Researcher: The surface this minibinder covers is a mostly helical patch on a PadR family transcriptional regulator from Acidimicrobiia, where leucines and a proline lie among serines and positively charged side chains.

The target sequence is: MSVERSSQLLKGVLDMCLLAIIAEEPSYGYEMVRKLHERGLSLASEGSIYPLLSRLQRQDLIEGYLIASTEGPRRKYYRILPDGEERLAAWQTEWQELSNGVERVLDGGARVDG

The starting binder, 67 residues long, is: SEELERAIAGTKHMLAKLRKKRAAVRSLIRQAGPGERKRRNALESVLQKVNFQISMYEEELEELEAQ

Modeller: The binder lays its second helix across that patch. Every structure and effect on binding we discuss comes from computation, and none from measurement.

Researcher: What does M56I do, in that second helix?

Modeller: The mutant is predicted to bind far more weakly. Binder Met56 rests against target Lys11, Ser48 and Leu52, whereas the mutant cannot be placed reliably. Isoleucine's shorter, branched shape may fit poorly among these particular neighbours. The starting design remains the current lead.

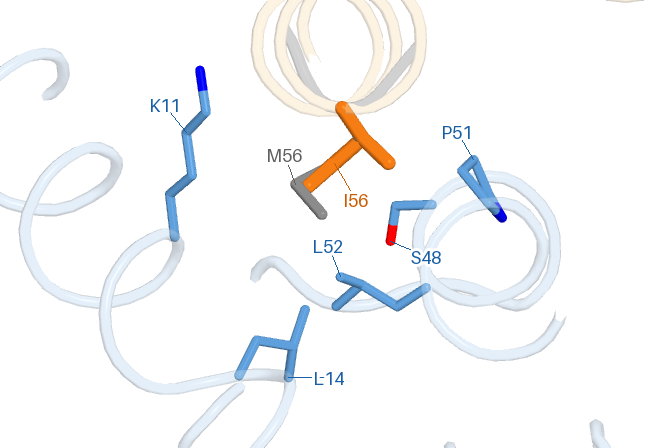
M56I is overlaid on the earlier pose, with the old side chain gray, the new one orange, and target residues, including Lys11, Ser48 and Leu52, blue. Here and below, any dashes link polar atoms that lie close in one sampled model; the description keeps to bonds found in a majority of the models.

Researcher: And Y57W, next door?

Modeller: It is predicted to bind more tightly. Binder Tyr57 lies against target Pro51; tryptophan keeps that contact and adds a hydrogen bond to the backbone of target Gly47. Its ring NH probably supplies a well-placed donor. This becomes the current lead.

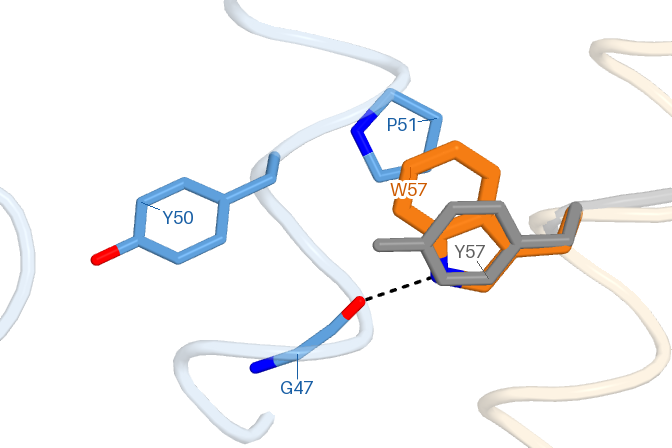
Y57W is shown with target Gly47, Tyr50 and Pro51.

Researcher: What about K49R?

Modeller: Predicted binding is about the same. Binder Lys49 only grazes the target loop at Ser42 and Leu43. Arginine forms a hydrogen bond to the backbone of that serine, but apparently gains little by it, so lysine stays.

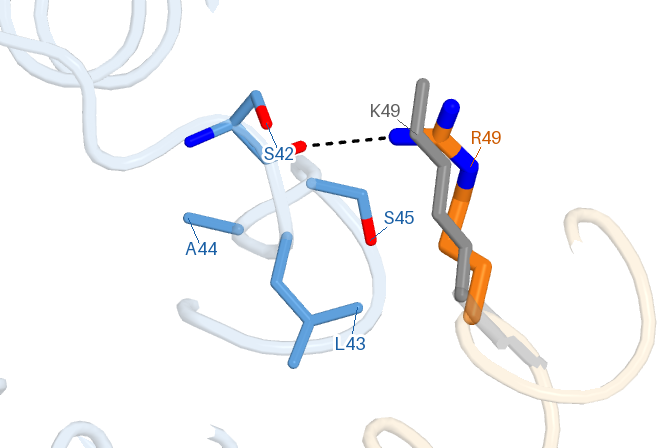
K49R appears beside target Ser42, Leu43, Ala44 and Ser45.

Researcher: How does S55W fare?

Modeller: This mutant is predicted to bind far more weakly and is dropped. Binder Ser55 hydrogen-bonds to target Lys11. Tryptophan trades that bond for contact with target Gln8 and Lys11, while binder Gln48 gains contact with target Leu43. The large ring may be too bulky to sit comfortably here.

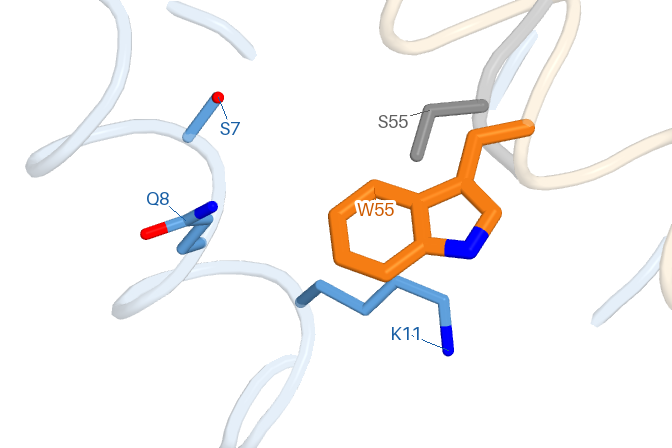
S55W is shown with target Ser7, Gln8 and Lys11.

Researcher: What happens with Q48H?

Modeller: Binding is predicted to be essentially unchanged. Binder Gln48 touches target Val3, and histidine reaches target Leu43 too. Binder Gln53 also gains a hydrogen bond to target Ser45. These additions bring no clear benefit, and the change is not kept.

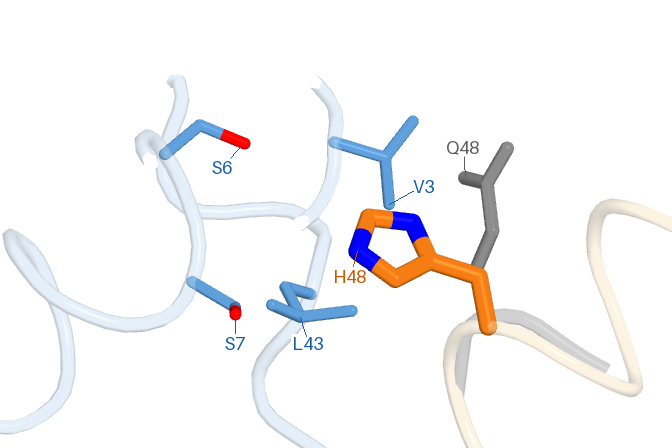
Q48H appears with target Val3, Ser6, Ser7 and Leu43.

Researcher: And Q48A?

Modeller: It is predicted to bind about as tightly as the current lead. Alanine only brushes target Val3 and Leu43, which suggests that glutamine's fuller contact with that valine contributes little. Glutamine stays.

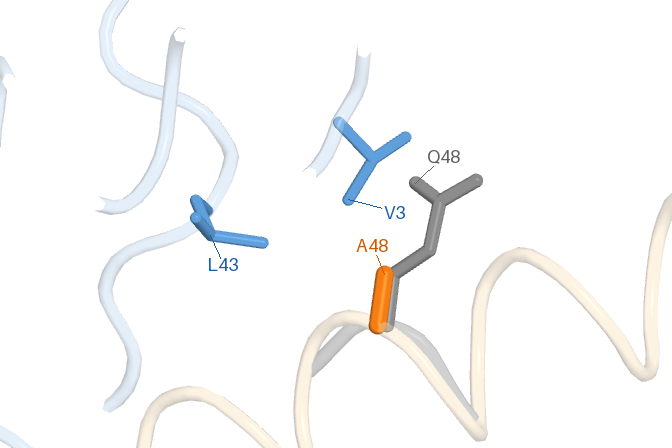
Q48A is shown beside target Val3 and Leu43.

Researcher: What about M56V, E59D, E63Q and L64I together?

Modeller: The combination is predicted to bind far more weakly and is discarded. In the current lead, binder Met56 meets target Lys11, Ser48 and Leu52. Binder Glu59 forms a salt bridge with target Arg55, binder Glu63 touches that arginine, and binder Leu64 skims target Arg58. The mutant has no dependable placement. Shorter side chains at 56 and 59 might lose their reach, but no single change can be blamed.

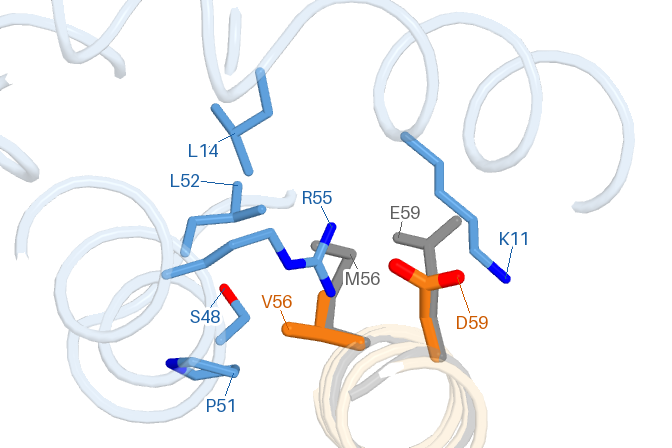
M56V and E59D are overlaid on the earlier pose near target Lys11, Ser48, Leu52 and Arg55.

Researcher: What does Q48M give?

Modeller: A mutant predicted to bind more weakly, so glutamine stays again. Methionine keeps the contact with target Val3 and adds target Leu43, and binder Gln53 bonds to target Ser45. Histidine makes the same contacts at no cost, so they do not explain this loss.

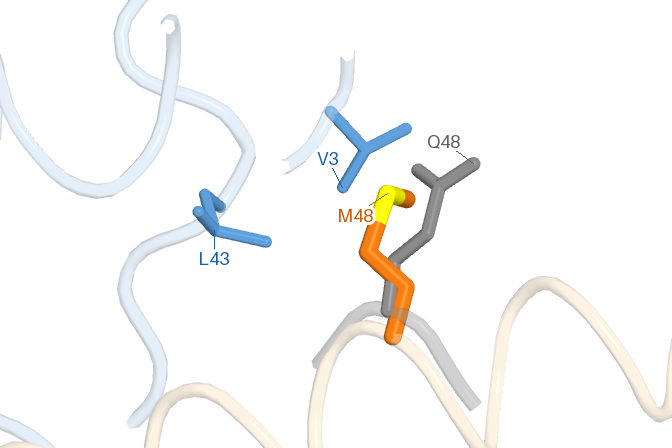
Q48M appears with target Val3 and Leu43.

Researcher: How about K49F, F52I, Q53F and E63N?

Modeller: With all four, the binder is predicted to bind far more weakly, and none is kept. Binder Phe52 normally nestles among target Ser7, Leu10, Lys11, Leu14, Leu43 and Ser48, while binder Gln53 lies against target Gly47 and Ser48. The mutant's position is uncertain. Removing the aromatic ring from that leucine-rich pocket is a plausible cause, though the other changes may contribute.

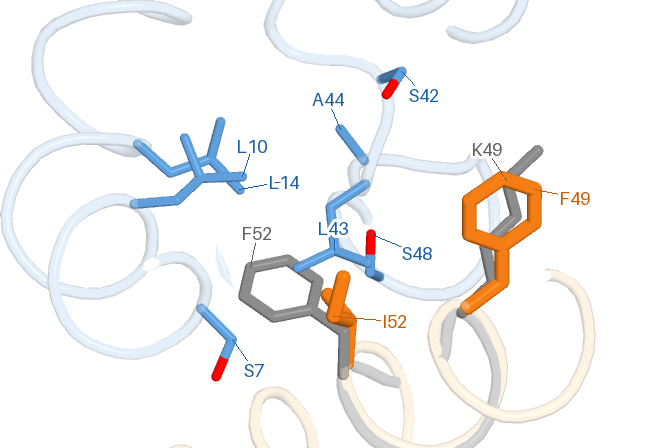
F52I and K49F are overlaid on the earlier pose near target Leu10, Leu14, Ser42 and Leu43.

Researcher: And S55L?

Modeller: This one is predicted to bind more tightly and becomes the current lead. Leucine gives up serine's hydrogen bond to target Lys11 and settles against target Ser7 and Lys11. Elsewhere, binder Gln53 bonds to target Ser45, and binder Glu63 gains a salt bridge with target Arg55. A medium-sized nonpolar group probably suits the lysine's hydrocarbon stem without tryptophan's bulk.

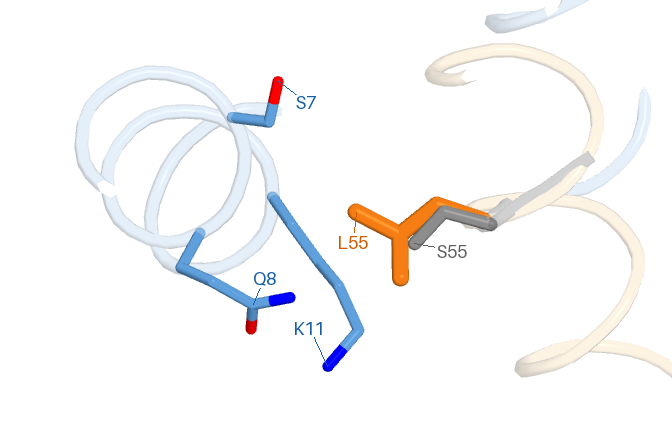
S55L is shown with target Ser7, Gln8 and Lys11.

Researcher: What follows from K49Q, F52Y, E60Y and Q67N?

Modeller: The mutant is predicted to bind far more weakly and is set aside. Binder Lys49 and Gln67 hardly reach the target, but binder Phe52 fills the pocket, and binder Glu60 touches target Pro51 and pairs with target Arg58. No trustworthy complex emerges after the changes. Burying a hydroxyl or losing the charge pair could each matter.

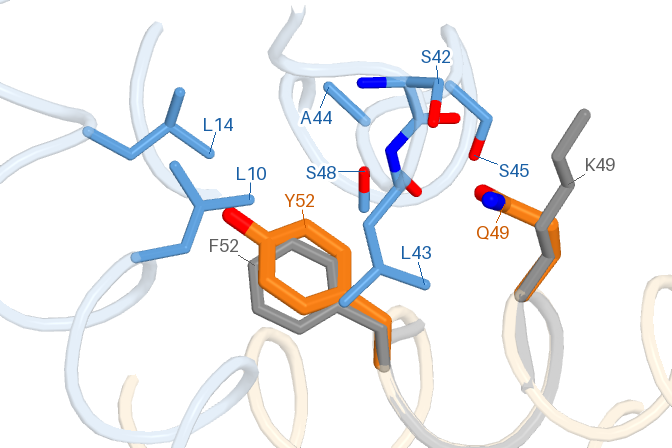
F52Y and K49Q are overlaid on the earlier pose near target Leu10, Leu14, Ser42 and Leu43.

Researcher: What about F52W alone?

Modeller: It is predicted to bind far more weakly. Phenylalanine's contacts with target Leu10, Leu14 and Leu43 give way to an uncertain placement. The pocket may be unable to accommodate the larger double ring, and the current lead stands.

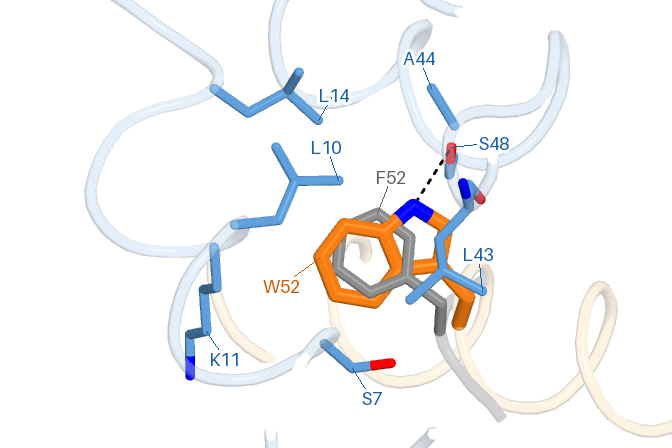
F52W appears with target Leu10, Lys11, Leu14 and Leu43.

Researcher: And K49E, L55S, M56D and E59D?

Modeller: This mutant is predicted to bind far more weakly, so it is dropped. Binder Leu55, Met56 and Glu59 all meet target Lys11 beforehand, and the glutamate forms salt bridges with it and target Arg55. The new contacts cannot be assigned reliably. Losing nonpolar surface and putting a charge near target Leu52 may be costly, but the effects are not separable.

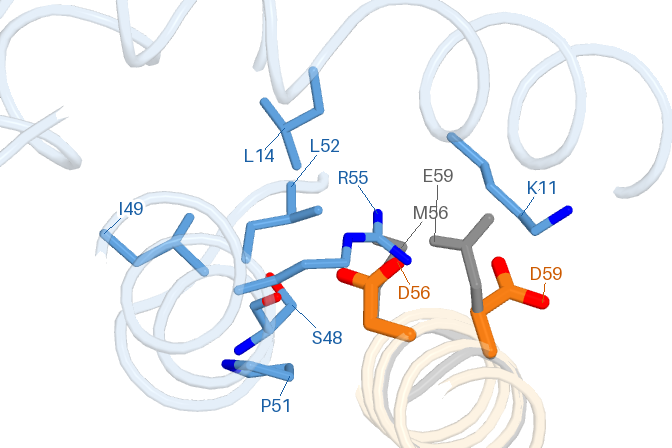
M56D and E59D are overlaid on the earlier pose near target Lys11, Ser48, Leu52 and Arg55.

Researcher: What does A7E do, in the binder's first helix?

Modeller: It leaves predicted binding much as it is. Neither alanine nor glutamate makes a lasting target contact in this comparison, and the current lead is unchanged.

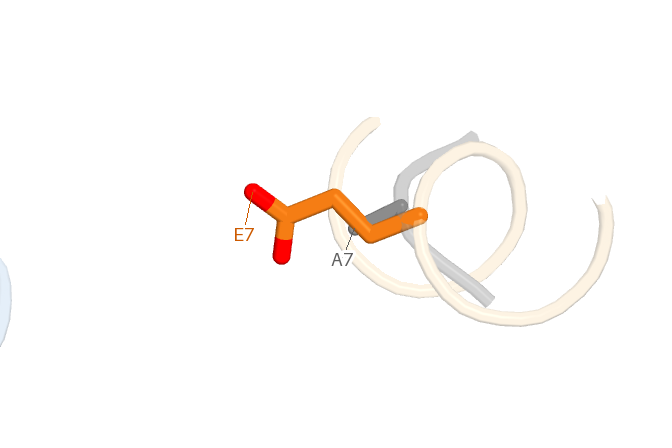
A7E is shown with no target residue close enough to be drawn.

Researcher: How does F52M fare?

Modeller: The binder is predicted to bind far more weakly. Where phenylalanine sits among the target's leucines, methionine yields no well-defined complex. It is nonpolar too, so the pocket seems to need phenylalanine's particular size and flat shape. Phenylalanine stays.

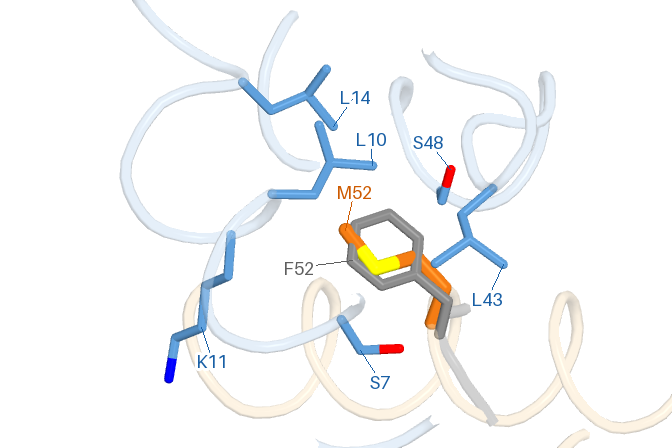
F52M appears with target Leu10, Lys11, Leu14 and Leu43.

Researcher: What about Q53T?

Modeller: That mutant is predicted to bind more tightly and becomes the current lead. Threonine keeps glutamine's hydrogen bond to target Ser45 and its contacts with target Gly47 and Ser48. Binder Phe52 now also reaches target Ala44, and binder Glu60 gains a salt bridge with target Arg55 as binder Glu63 loses one. The shorter side chain may let the helix seat more snugly.

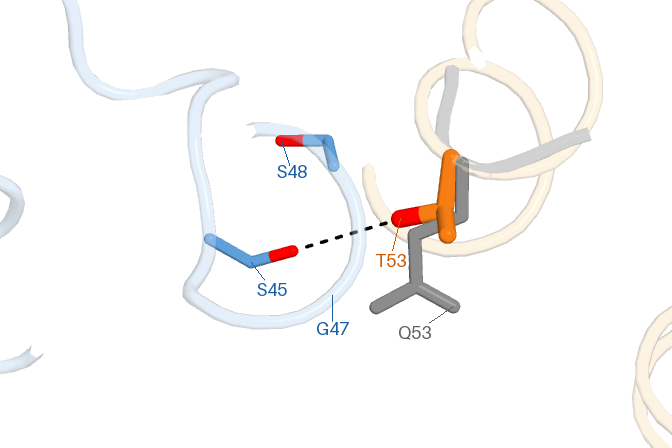
Q53T is shown with target Ser45, Gly47 and Ser48.

Researcher: And A7E, M56I, E59N and E63M together?

Modeller: The combination is predicted to bind more tightly, and all four changes are kept. Unlike alanine, binder Glu7 reaches target Arg58 and forms a salt bridge. Binder Glu60 loses its own bridge to that arginine and gains close contact with target Leu52 and Arg55. Binder Ile56 retains methionine's contacts with target Lys11, Ser48 and Leu52. Binder Asn59 still touches target Lys11 but lacks glutamate's salt bridges, and binder Met63 keeps the contact with target Arg55.

In earlier designs, M56I alone is predicted to weaken binding greatly and A7E alone to do little. Their effects appear to depend on the surrounding sequence, and no one change earns the credit.

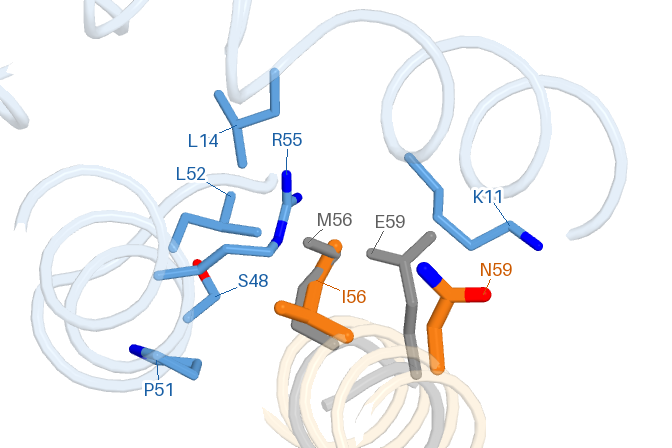
M56I and E59N are shown with target Lys11, Ser48, Leu52 and Arg55.

Researcher: Which design is best overall?

Modeller: That last mutant, which is predicted to bind far more tightly than the start, with a confidently modelled interface. It carries A7E, Q53T, S55L, M56I, Y57W, E59N and E63M.

Its sequence is: SEELEREIAGTKHMLAKLRKKRAAVRSLIRQAGPGERKRRNALESVLQKVNFTILIWENELEMLEAQ

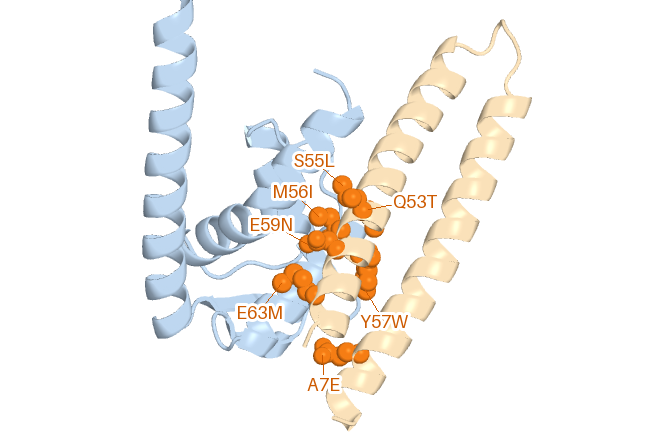
The final complex shows the target in pale blue and the binder in pale orange, with side chains that differ from the start as orange spheres.

Researcher: So what does this target want from a binder?

Modeller: The predictions favor a helix anchored by binder Phe52 among target Leu10, Leu14 and Leu43. Around it, they favor threonine at binder position 53 to bond with target Ser45, leucine at 55 against target Ser7 and Lys11, and tryptophan at 57 to cover target Pro51 and bond to the backbone of target Gly47.

Binder position 56 suits a nonpolar side chain: methionine, or isoleucine in the final combination. Target Arg55 and Arg58 have acidic partners in the best design, binder Glu60 and Glu7 respectively, although which residues supply those charges can vary.

The predictions argue against replacing binder Phe52, or putting tryptophan at 55 or methionine at 48. Added contacts at binder positions 48 and 49 bring no predicted gain, so a close fit at the centre of the patch appears to matter more than extra contact at that edge.